The binder covers a patch of helices and loops, along with the start of the chain, on a HigA-family addiction module antidote protein from Burkholderiales. This surface mixes aromatic and aliphatic side chains with polar and charged ones.

Target: MITMHPGEYLQVSYMEPHGLTQKDLAASLGVSTAAVSRLLAGKSDLSPEMAVRLQLVFGRSAESWMSMQTSHSLALAKAALDPASVRPIFLGEKDAA

Starting nanobody: EVQLVESGGGTVQPGGSLRLSCEVSGTIRSINAMGWDRQAPGKQRELVATITSRGRIYYADSVKGRFAISRDKDKNTVYLEMNNLKPEDTAVYYCDVVVTYARTGLIRDSWGQGTQVTVSS

Folding the sequences together gives this model.
Amino acid sequence: MITMHPGEYLQVSYMEPHGLTQKDLAASLGVSTAAVSRLLAGKSDLSPEMAVRLQLVFGRSAESWMSMQTSHSLALAKAALDPASVRPIFLGEKDAA
Amino acid sequence: EVQLVESGGGTVQPGGSLRLSCEVSGTIRSINAMGWDRQAPGKQRELVATITSRGRIYYADSVKGRFAISRDKDKNTVYLEMNNLKPEDTAVYYCDVVVTYARTGLIRDSWGQGTQVTVSS
């Protein structure tokens, strides 16, 4: 199951109900409109710095934003990784010599 | 101007169930999303589950299949049904809602005081 990208959550929970523009959001966050656009489209990860900026603008904790990003990134990584491509490290038995 | 009343926490044995609820009141234009964060001792706050005004639901991977979020739109209330509880679910659970305030149009999260959930053998 694919978890929601934090940019999608931001779009549907904060922006869409009231027509908040990307330009106004970028101004409030103190970042470029391009950075906002990539985040909202799911084309960039939500950084810890952005998480702090979002906390200051909206109130949701930076840790909560980062938990969303982590869940999304891990879901993608798990789906892409072949488990057979990695192996446990075995150091052998310890001798009582 | 926004009030959140949380209830339903407590102490249960592993495998037990609890149902959290959070009722939102106050002078608001809309409730955009409702959900639950948690913070265990010595850990960082994490999003547990959320439901948007359009009905989209998100769960943290650690609770998928065990927790269920729902809302009652008529009562501005969100619920979290927690089943098959494990010791690692022990935390303070915070109701967190994204609201748009009636007069200003300000969009901000509002959160409750938290309710303790303890899972112990």

All structures and outcomes here are computed, and none is measured in a laboratory. Numbering is sequential along each chain and follows no antibody scheme. Swaps are always in the binder, and the starting design is the first running best.

In the binder's CDR1, Ser30 hydrogen-bonds to target His18 and Asn32 to the backbone of target Ser13, while Thr50 in CDR2 rests on target Tyr9. Is the variant with Ser30→Asn, Asn32→Tyr and Thr50→Ile predicted to improve on the running best?

Result: No, it is a predicted step backward. Binder Ile50 keeps its partner and Tyr32 spreads across target Ser13, Tyr14, Pro17 and His18, but both hydrogen bonds disappear. Binder Thr100 also loses target His18, so the new ring may crowd a polar patch.

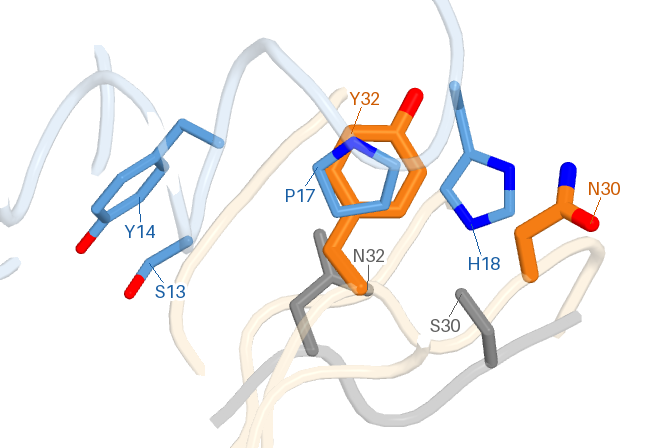
Asn32→Tyr and Ser30→Asn near target Ser13, Tyr14, Pro17 and His18, with old side chains gray, new ones orange and target residues blue. Only one of the repeated predictions is pictured each time, with dashes for its possible hydrogen bonds; the text goes by what most predictions agree on, which may be fewer bonds.

Binder Asn32 also touches target Pro17, and Ile107 in CDR3 lies against target His18 and Phe58. Would Asn32→Gln with Ile107→Gln count as affinity-maturing?

Result: No, predicted affinity erodes. Binder Gln32 still touches its neighbors but lacks the hydrogen bond, and Gln107 finds no lasting contact. The first may be too long, the second too polar for its aromatic surroundings.

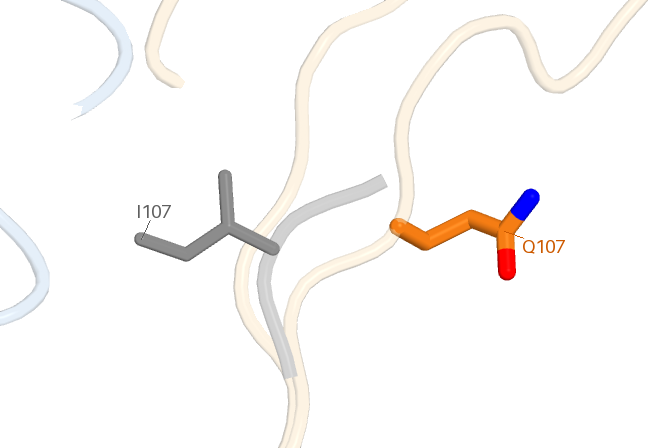
Ile107→Gln, with the old binder laid onto the new pose and no target residue near enough to draw.

Binder Ser30 bonds to target His18, and Thr52 in CDR2 touches target Val12. Were the binder to carry Ser30→Asp and Thr52→Val, how would it fare?

Result: It is predicted to be on par with the running best, which stays. Binder Asp30 touches the histidine without a hydrogen bond. Val52 keeps its contact, probably because valine is shaped like threonine.

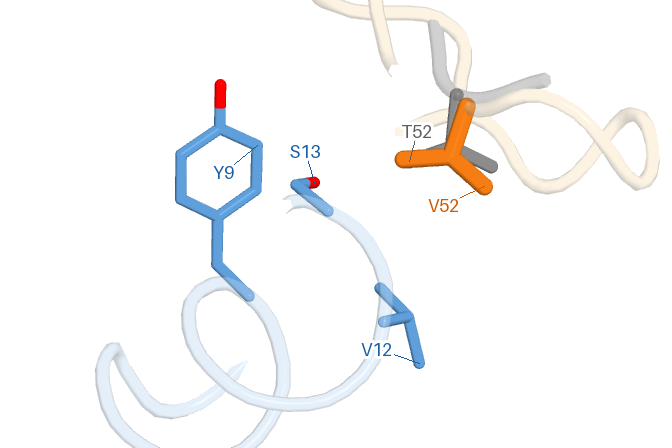
Thr52→Val beside target Tyr9, Val12 and Ser13.

Binder Asp109 in CDR3 hydrogen-bonds to target Tyr14 and the Phe58 backbone, and forms a salt bridge with target Arg60. Binder Asn32 meets target Ser13 and Pro17. In the model, do Asn32→Phe and Asp109→Glu tighten or loosen the complex?

Result: They greatly loosen the modelled complex. The binder cannot be placed reliably, so contacts offer no explanation and either swap could be responsible.

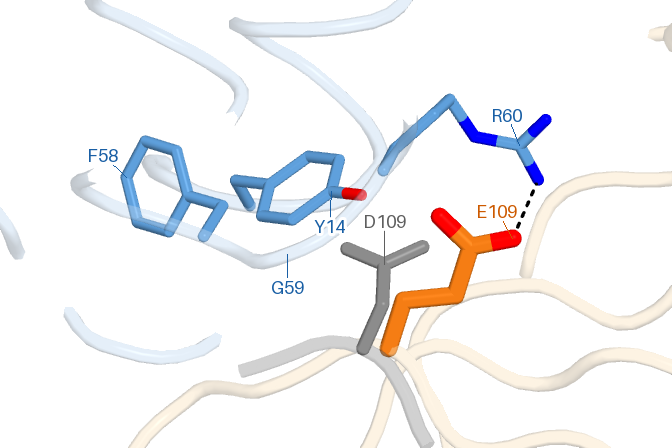
Asp109→Glu with target Tyr14, Phe58, Gly59 and Arg60.

Binder Asp96 in CDR3 also pairs with target Arg60, while binder Ser30 bonds to target His18. Do Ser30→Val and Asp96→Thr cost us any binding?

Result: No, predicted binding roughly holds, and the running best stays. Binder Val30 rests on the histidine, while Thr96 only grazes the arginine and Asp109 loses its salt bridge too. These charge pairs seem dispensable here.

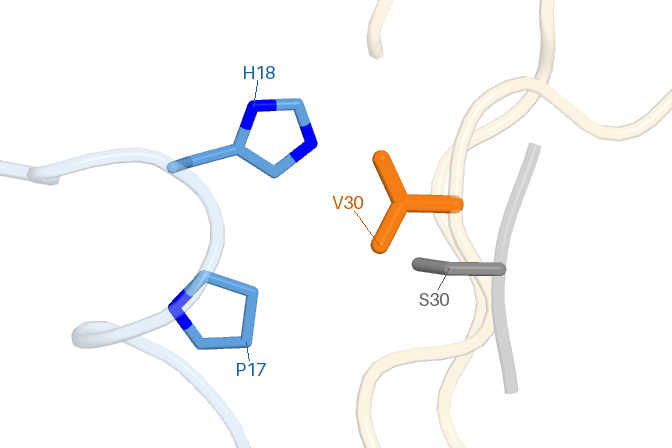
Ser30→Val beside target Pro17 and His18.

In CDR2, binder Tyr58 touches target Thr3 and Met68 and hydrogen-bonds to target Ser71, whereas binder Tyr59 has no regular partner. Is Tyr58→Gly with Tyr59→Asn predicted to be an improvement?

Result: No, the prediction is roughly equal, and neither is kept. Binder Gly58 and Asn59 merely brush target Met4 and Thr3, respectively. The contacts do not explain why removing the ring costs so little.

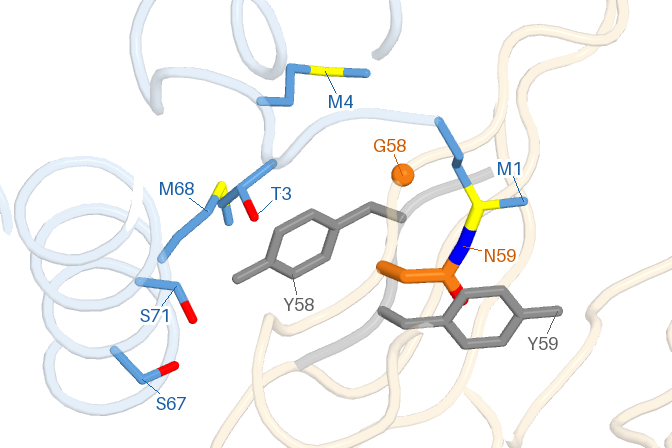
Tyr58→Gly and Tyr59→Asn near target Thr3, Met4, Met68 and Ser71.

Binder Tyr59 lacks a steady contact, Ile107 touches target His18 and Phe58, and binder Asp109 links target Tyr14, Phe58 and Arg60. Would Tyr59→Pro, Ile107→His and Asp109→Tyr together mature affinity?

Result: No, predicted affinity erodes sharply. No dependable arrangement of the complex emerges, leaving no contacts to interpret. The rings might crowd CDR3, or proline might distort the binder's backbone.

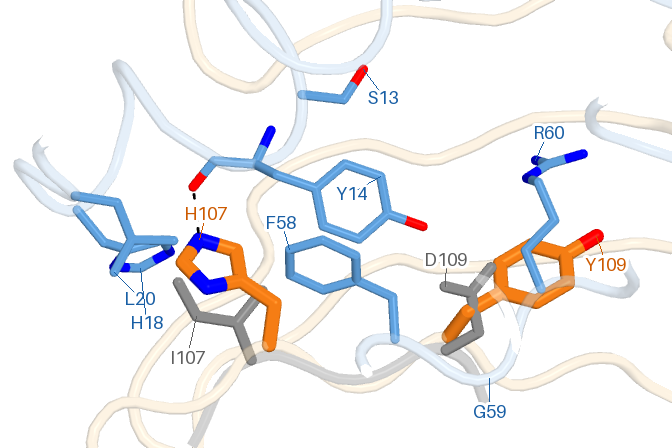
Asp109→Tyr and Ile107→His with target Tyr14, His18, Phe58 and Arg60.

Binder Ser30 and Thr52 still meet target His18 and Val12, respectively. How would a variant carrying Ser30→Asn and Thr52→Asp fare?

Result: Likely on par, by prediction, so the running best stays. Binder Asn30 keeps the hydrogen bond, Asp52 hardly reaches the valine, and Arg56 loses its salt bridge to target Glu8. Both swapped positions appear tolerant.

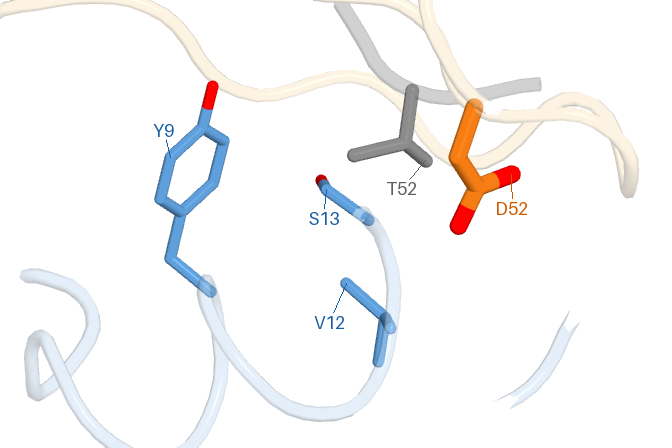
Thr52→Asp beside target Tyr9, Val12 and Ser13.

Binder Ile57 in CDR2 makes no lasting contact, and Val98 in CDR3 sits against target Tyr14. Do Ile57→Trp and Val98→Pro tighten or loosen the modelled complex?

Result: They greatly tighten it in the model, and both enter the running best. Binder Trp57 reaches target Met1, Pro98 stays against the tyrosine, and binder Asn32 gains a hydrogen bond to the target Val12 backbone. Tryptophan may add contact surface while proline stiffens CDR3, but their contributions cannot be separated.

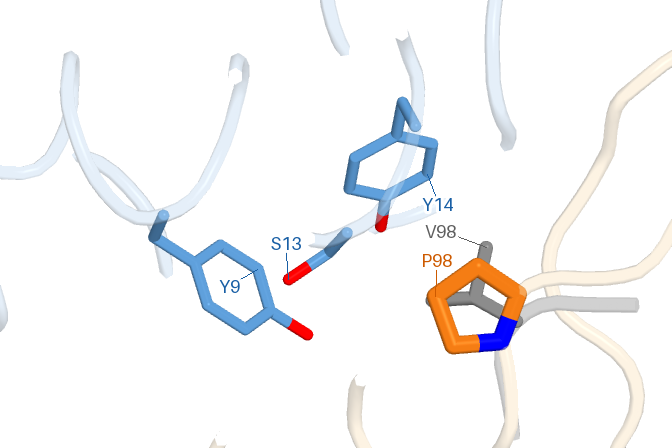
Val98→Pro beside target Tyr9, Ser13 and Tyr14.

Binder Trp57 now touches target Met1, and binder Ile107 nestles among target His18, Leu20 and Phe58. Do Trp57→Val and Ile107→Ser cost us anything?

Result: Yes, predicted binding weakens. Binder Val57 only skims target Thr3 and Met4. Binder Ser107 trades its packing for a hydrogen bond to the target Phe58 backbone, while binder Thr100 and Arg108 lose hydrogen bonds. Reduced hydrophobic contact is a plausible cause.

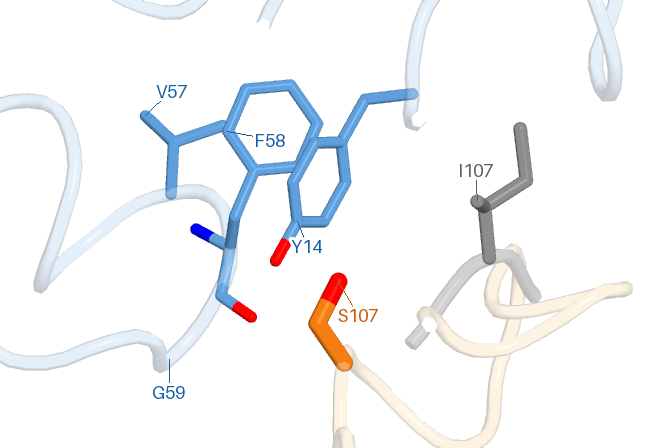
Ile107→Ser near target Tyr14, Val57 and Phe58, with the old binder laid onto the new pose.

In CDR3, binder Arg108 bonds to the backbone of target Leu56 and Val57 and leans on target Phe58. Binder Asp109 holds target Tyr14, Phe58 and Arg60. Is Arg108→Ile with Asp109→Pro predicted to improve on the running best?

Result: No, it is a computed step backward. Both new residues make only glancing contacts. Isoleucine's side chain cannot hydrogen-bond and proline lacks a backbone NH, which probably helps undo this network.

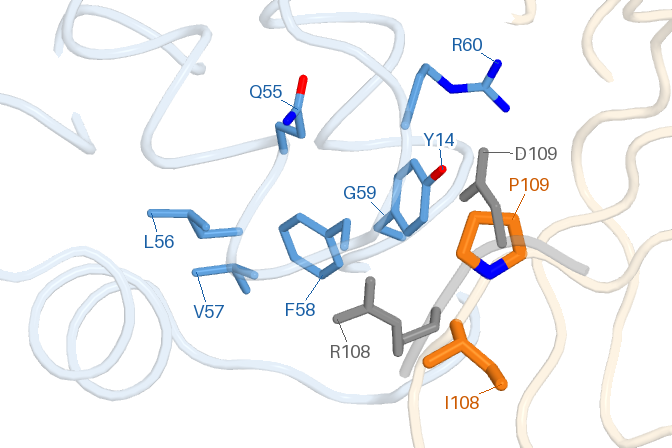
Asp109→Pro and Arg108→Ile near target Tyr14, Leu56, Val57, Phe58 and Arg60.

Binder Ala33 in CDR1 touches target Tyr9 and Ser13, and binder Asp109 retains its links to target Tyr14, Phe58 and Arg60. Would Ala33→Ser with Asp109→Gln be affinity-maturing?

Result: Yes, predicted affinity matures, and both swaps are carried forward. Binder Ser33 adds a hydrogen bond to target Ser13. Binder Gln109 gives up the salt bridge but keeps both hydrogen bonds and still touches the arginine. The small added hydroxyl may help, though neither swap is tested alone.

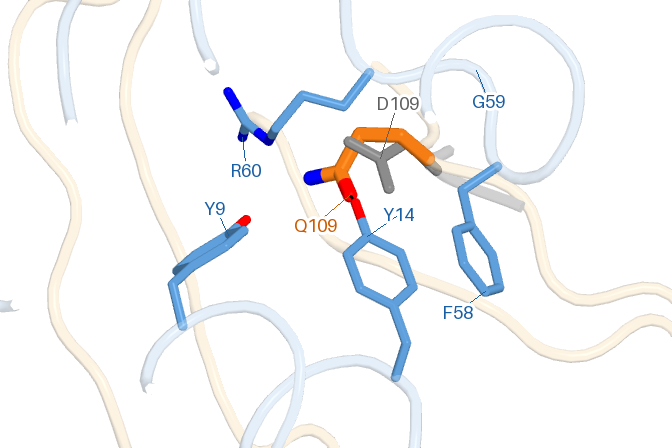
Asp109→Gln with target Tyr9, Tyr14, Phe58 and Arg60.

Binder Arg56 in CDR2 contacts target Ile2 and Met4 and pairs with target Glu8. Binder Tyr58 now covers target Ser67, Met68 and Ser71, and Thr100 in CDR3 hydrogen-bonds to target His18. How would the binder fare with Arg56→Ser, Tyr58→Phe and Thr100→Val?

Result: It is predicted to fare better, and all three join the running best. Binder Ser56 hydrogen-bonds to target Glu8, binder Phe58 and Val100 preserve their predecessors' packing, and Trp57 gains a backbone hydrogen bond to target Thr3. The smaller serine may let CDR2 settle against the start of the target chain, although no single swap can be credited.

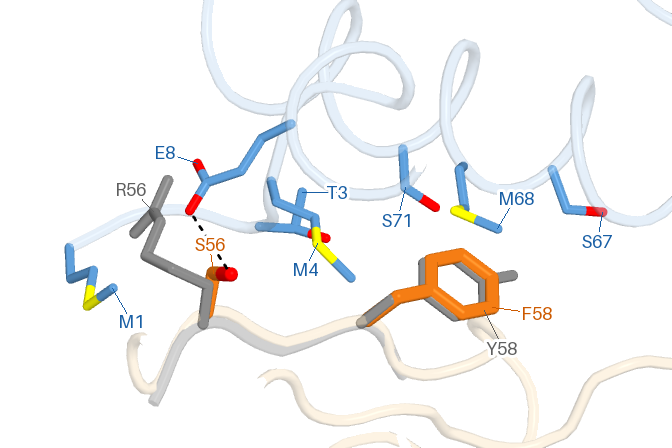
Tyr58→Phe and Arg56→Ser near target Met4, Glu8, Ser67, Met68 and Ser71.

Binder Trp57 now lies on target Ile2 and Thr3, its backbone bonding to target Thr3 and Met4. Binder Gln109 meets target Tyr14, Phe58 and Arg60. Do Trp57→Thr and Gln109→Glu tighten or loosen the complex?

Result: The modelled complex loosens greatly. Binder Glu109 keeps its hydrogen bonds and adds a salt bridge to target Arg60, but binder Thr57 retains only a faint contact with target Met4. Losing tryptophan is the more visible explanation, yet the earlier Glu109 variant also fares badly.

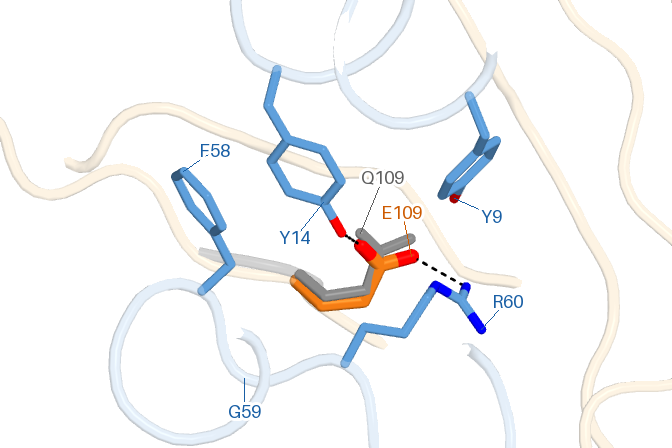
Gln109→Glu with target Tyr14, Phe58 and Arg60.

Binder Ser33 touches target Tyr9 and bonds to target Ser13, while binder Phe58 covers target Ser67, Met68 and Ser71. Do Ser33→Thr and Phe58→Lys cost any binding?

Result: Yes, the predicted loss is large, and the binder shifts. Its Thr33 leaves target Tyr9, and its Lys58 turns to target Met4 and a salt bridge with Glu8. Since glycine is tolerated at position 58 in an earlier variant, the new charge or crowding at 33 seems a likelier cause than the missing ring.

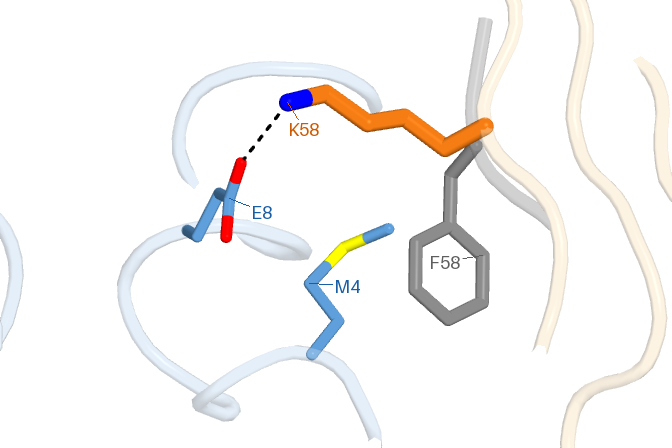
Phe58→Lys near target Met4 and Glu8, with the old binder laid onto the new pose.

Binder Ser53 in CDR2 just brushes target Val12, and binder Arg108 bonds to the target Leu56 backbone while leaning on target Phe58. Is Ser53→Gly with Arg108→Asn predicted to be an improvement?

Result: No, it is a large predicted step backward. Binder Gly53 has no stable contact, and Asn108 scarcely reaches target Phe58 and Gly59. Asparagine is probably too short to replace arginine, and glycine may make CDR2 more mobile.

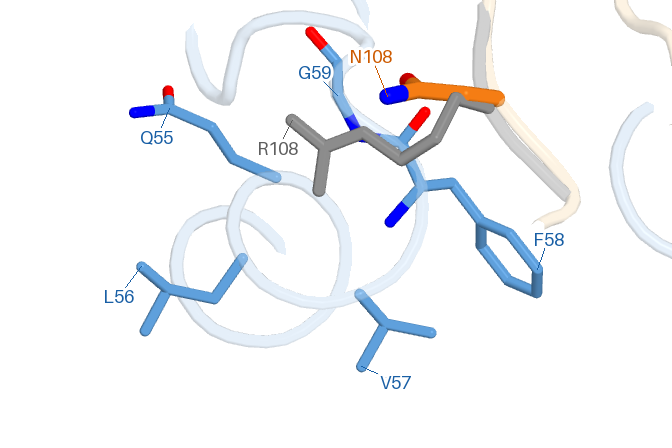
Arg108→Asn beside target Gln55 through Gly59.

Binder Ser33 still meets target Tyr9 and Ser13, and binder Arg108 meets target Leu56 and Phe58. Would Ser33→Leu with Arg108→Leu mature affinity?

Result: No, predicted affinity erodes severely. The leucines maintain the packing, but the hydrogen bonds to target Ser13 and Leu56 vanish, as does the one from binder Asn32 to target Val12. Packing alone seems a poor substitute for these bonds.

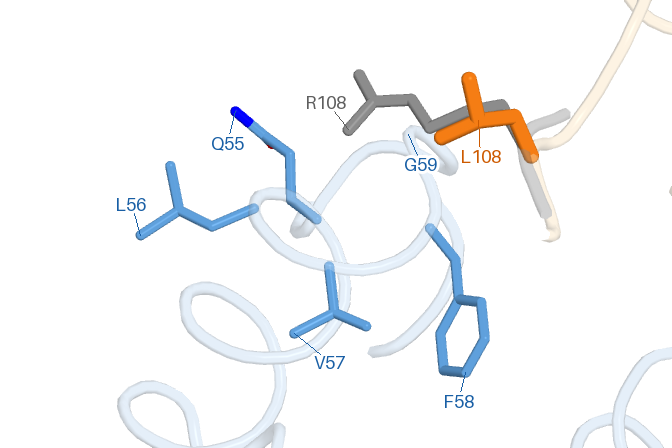
Arg108→Leu beside target Gln55 through Gly59.

The overall best design carries Ala33→Ser, Arg56→Ser, Ile57→Trp, Tyr58→Phe, Val98→Pro, Thr100→Val and Asp109→Gln. It is predicted to bind far better than the start, with a confidently modelled interface.

Final nanobody: EVQLVESGGGTVQPGGSLRLSCEVSGTIRSINSMGWDRQAPGKQRELVATITSRGSWFYADSVKGRFAISRDKDKNTVYLEMNNLKPEDTAVYYCDVPVVYARTGLIRQSWGQGTQVTVSS

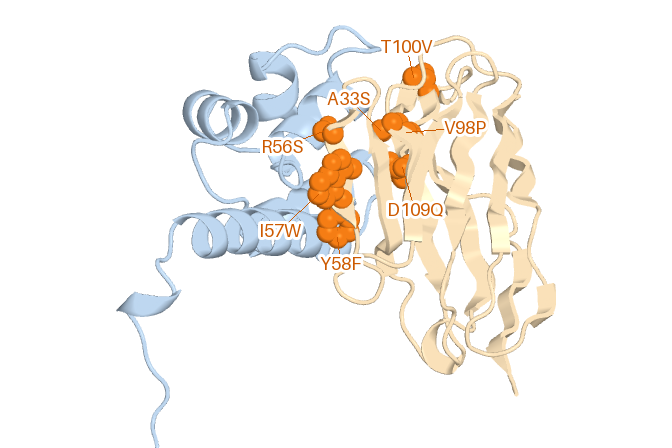
The whole final complex, with the target pale blue, the binder pale orange and side chains that differ from the start as orange spheres.

Because every variant combines swaps, preferences at single positions remain inferences. In CDR3, the predictions favor compact Pro98 against target Tyr14, hydrophobic Ile107 among target His18, Leu20 and Phe58, and a long hydrogen-bond donor, Arg108, reaching the target backbone. Neutral binder Gln109 supplies hydrogen bonds to target Tyr14 and Phe58 without needing a salt bridge.

In CDR2, they favor a large aromatic, Trp57, along the start of the target chain, flanked by small Ser56 and uncharged Phe58. In CDR1, they favor short polar side chains, Asn32 and Ser33, bonding to target Val12 and Ser13. Binder positions 30, 52 and 96 appear more forgiving. The predictions argue against larger residues at binder positions 32 and 33, smaller ones at 57, lysine at 58, polar residues at 107, replacing Arg108, and glutamate, tyrosine or proline at 109.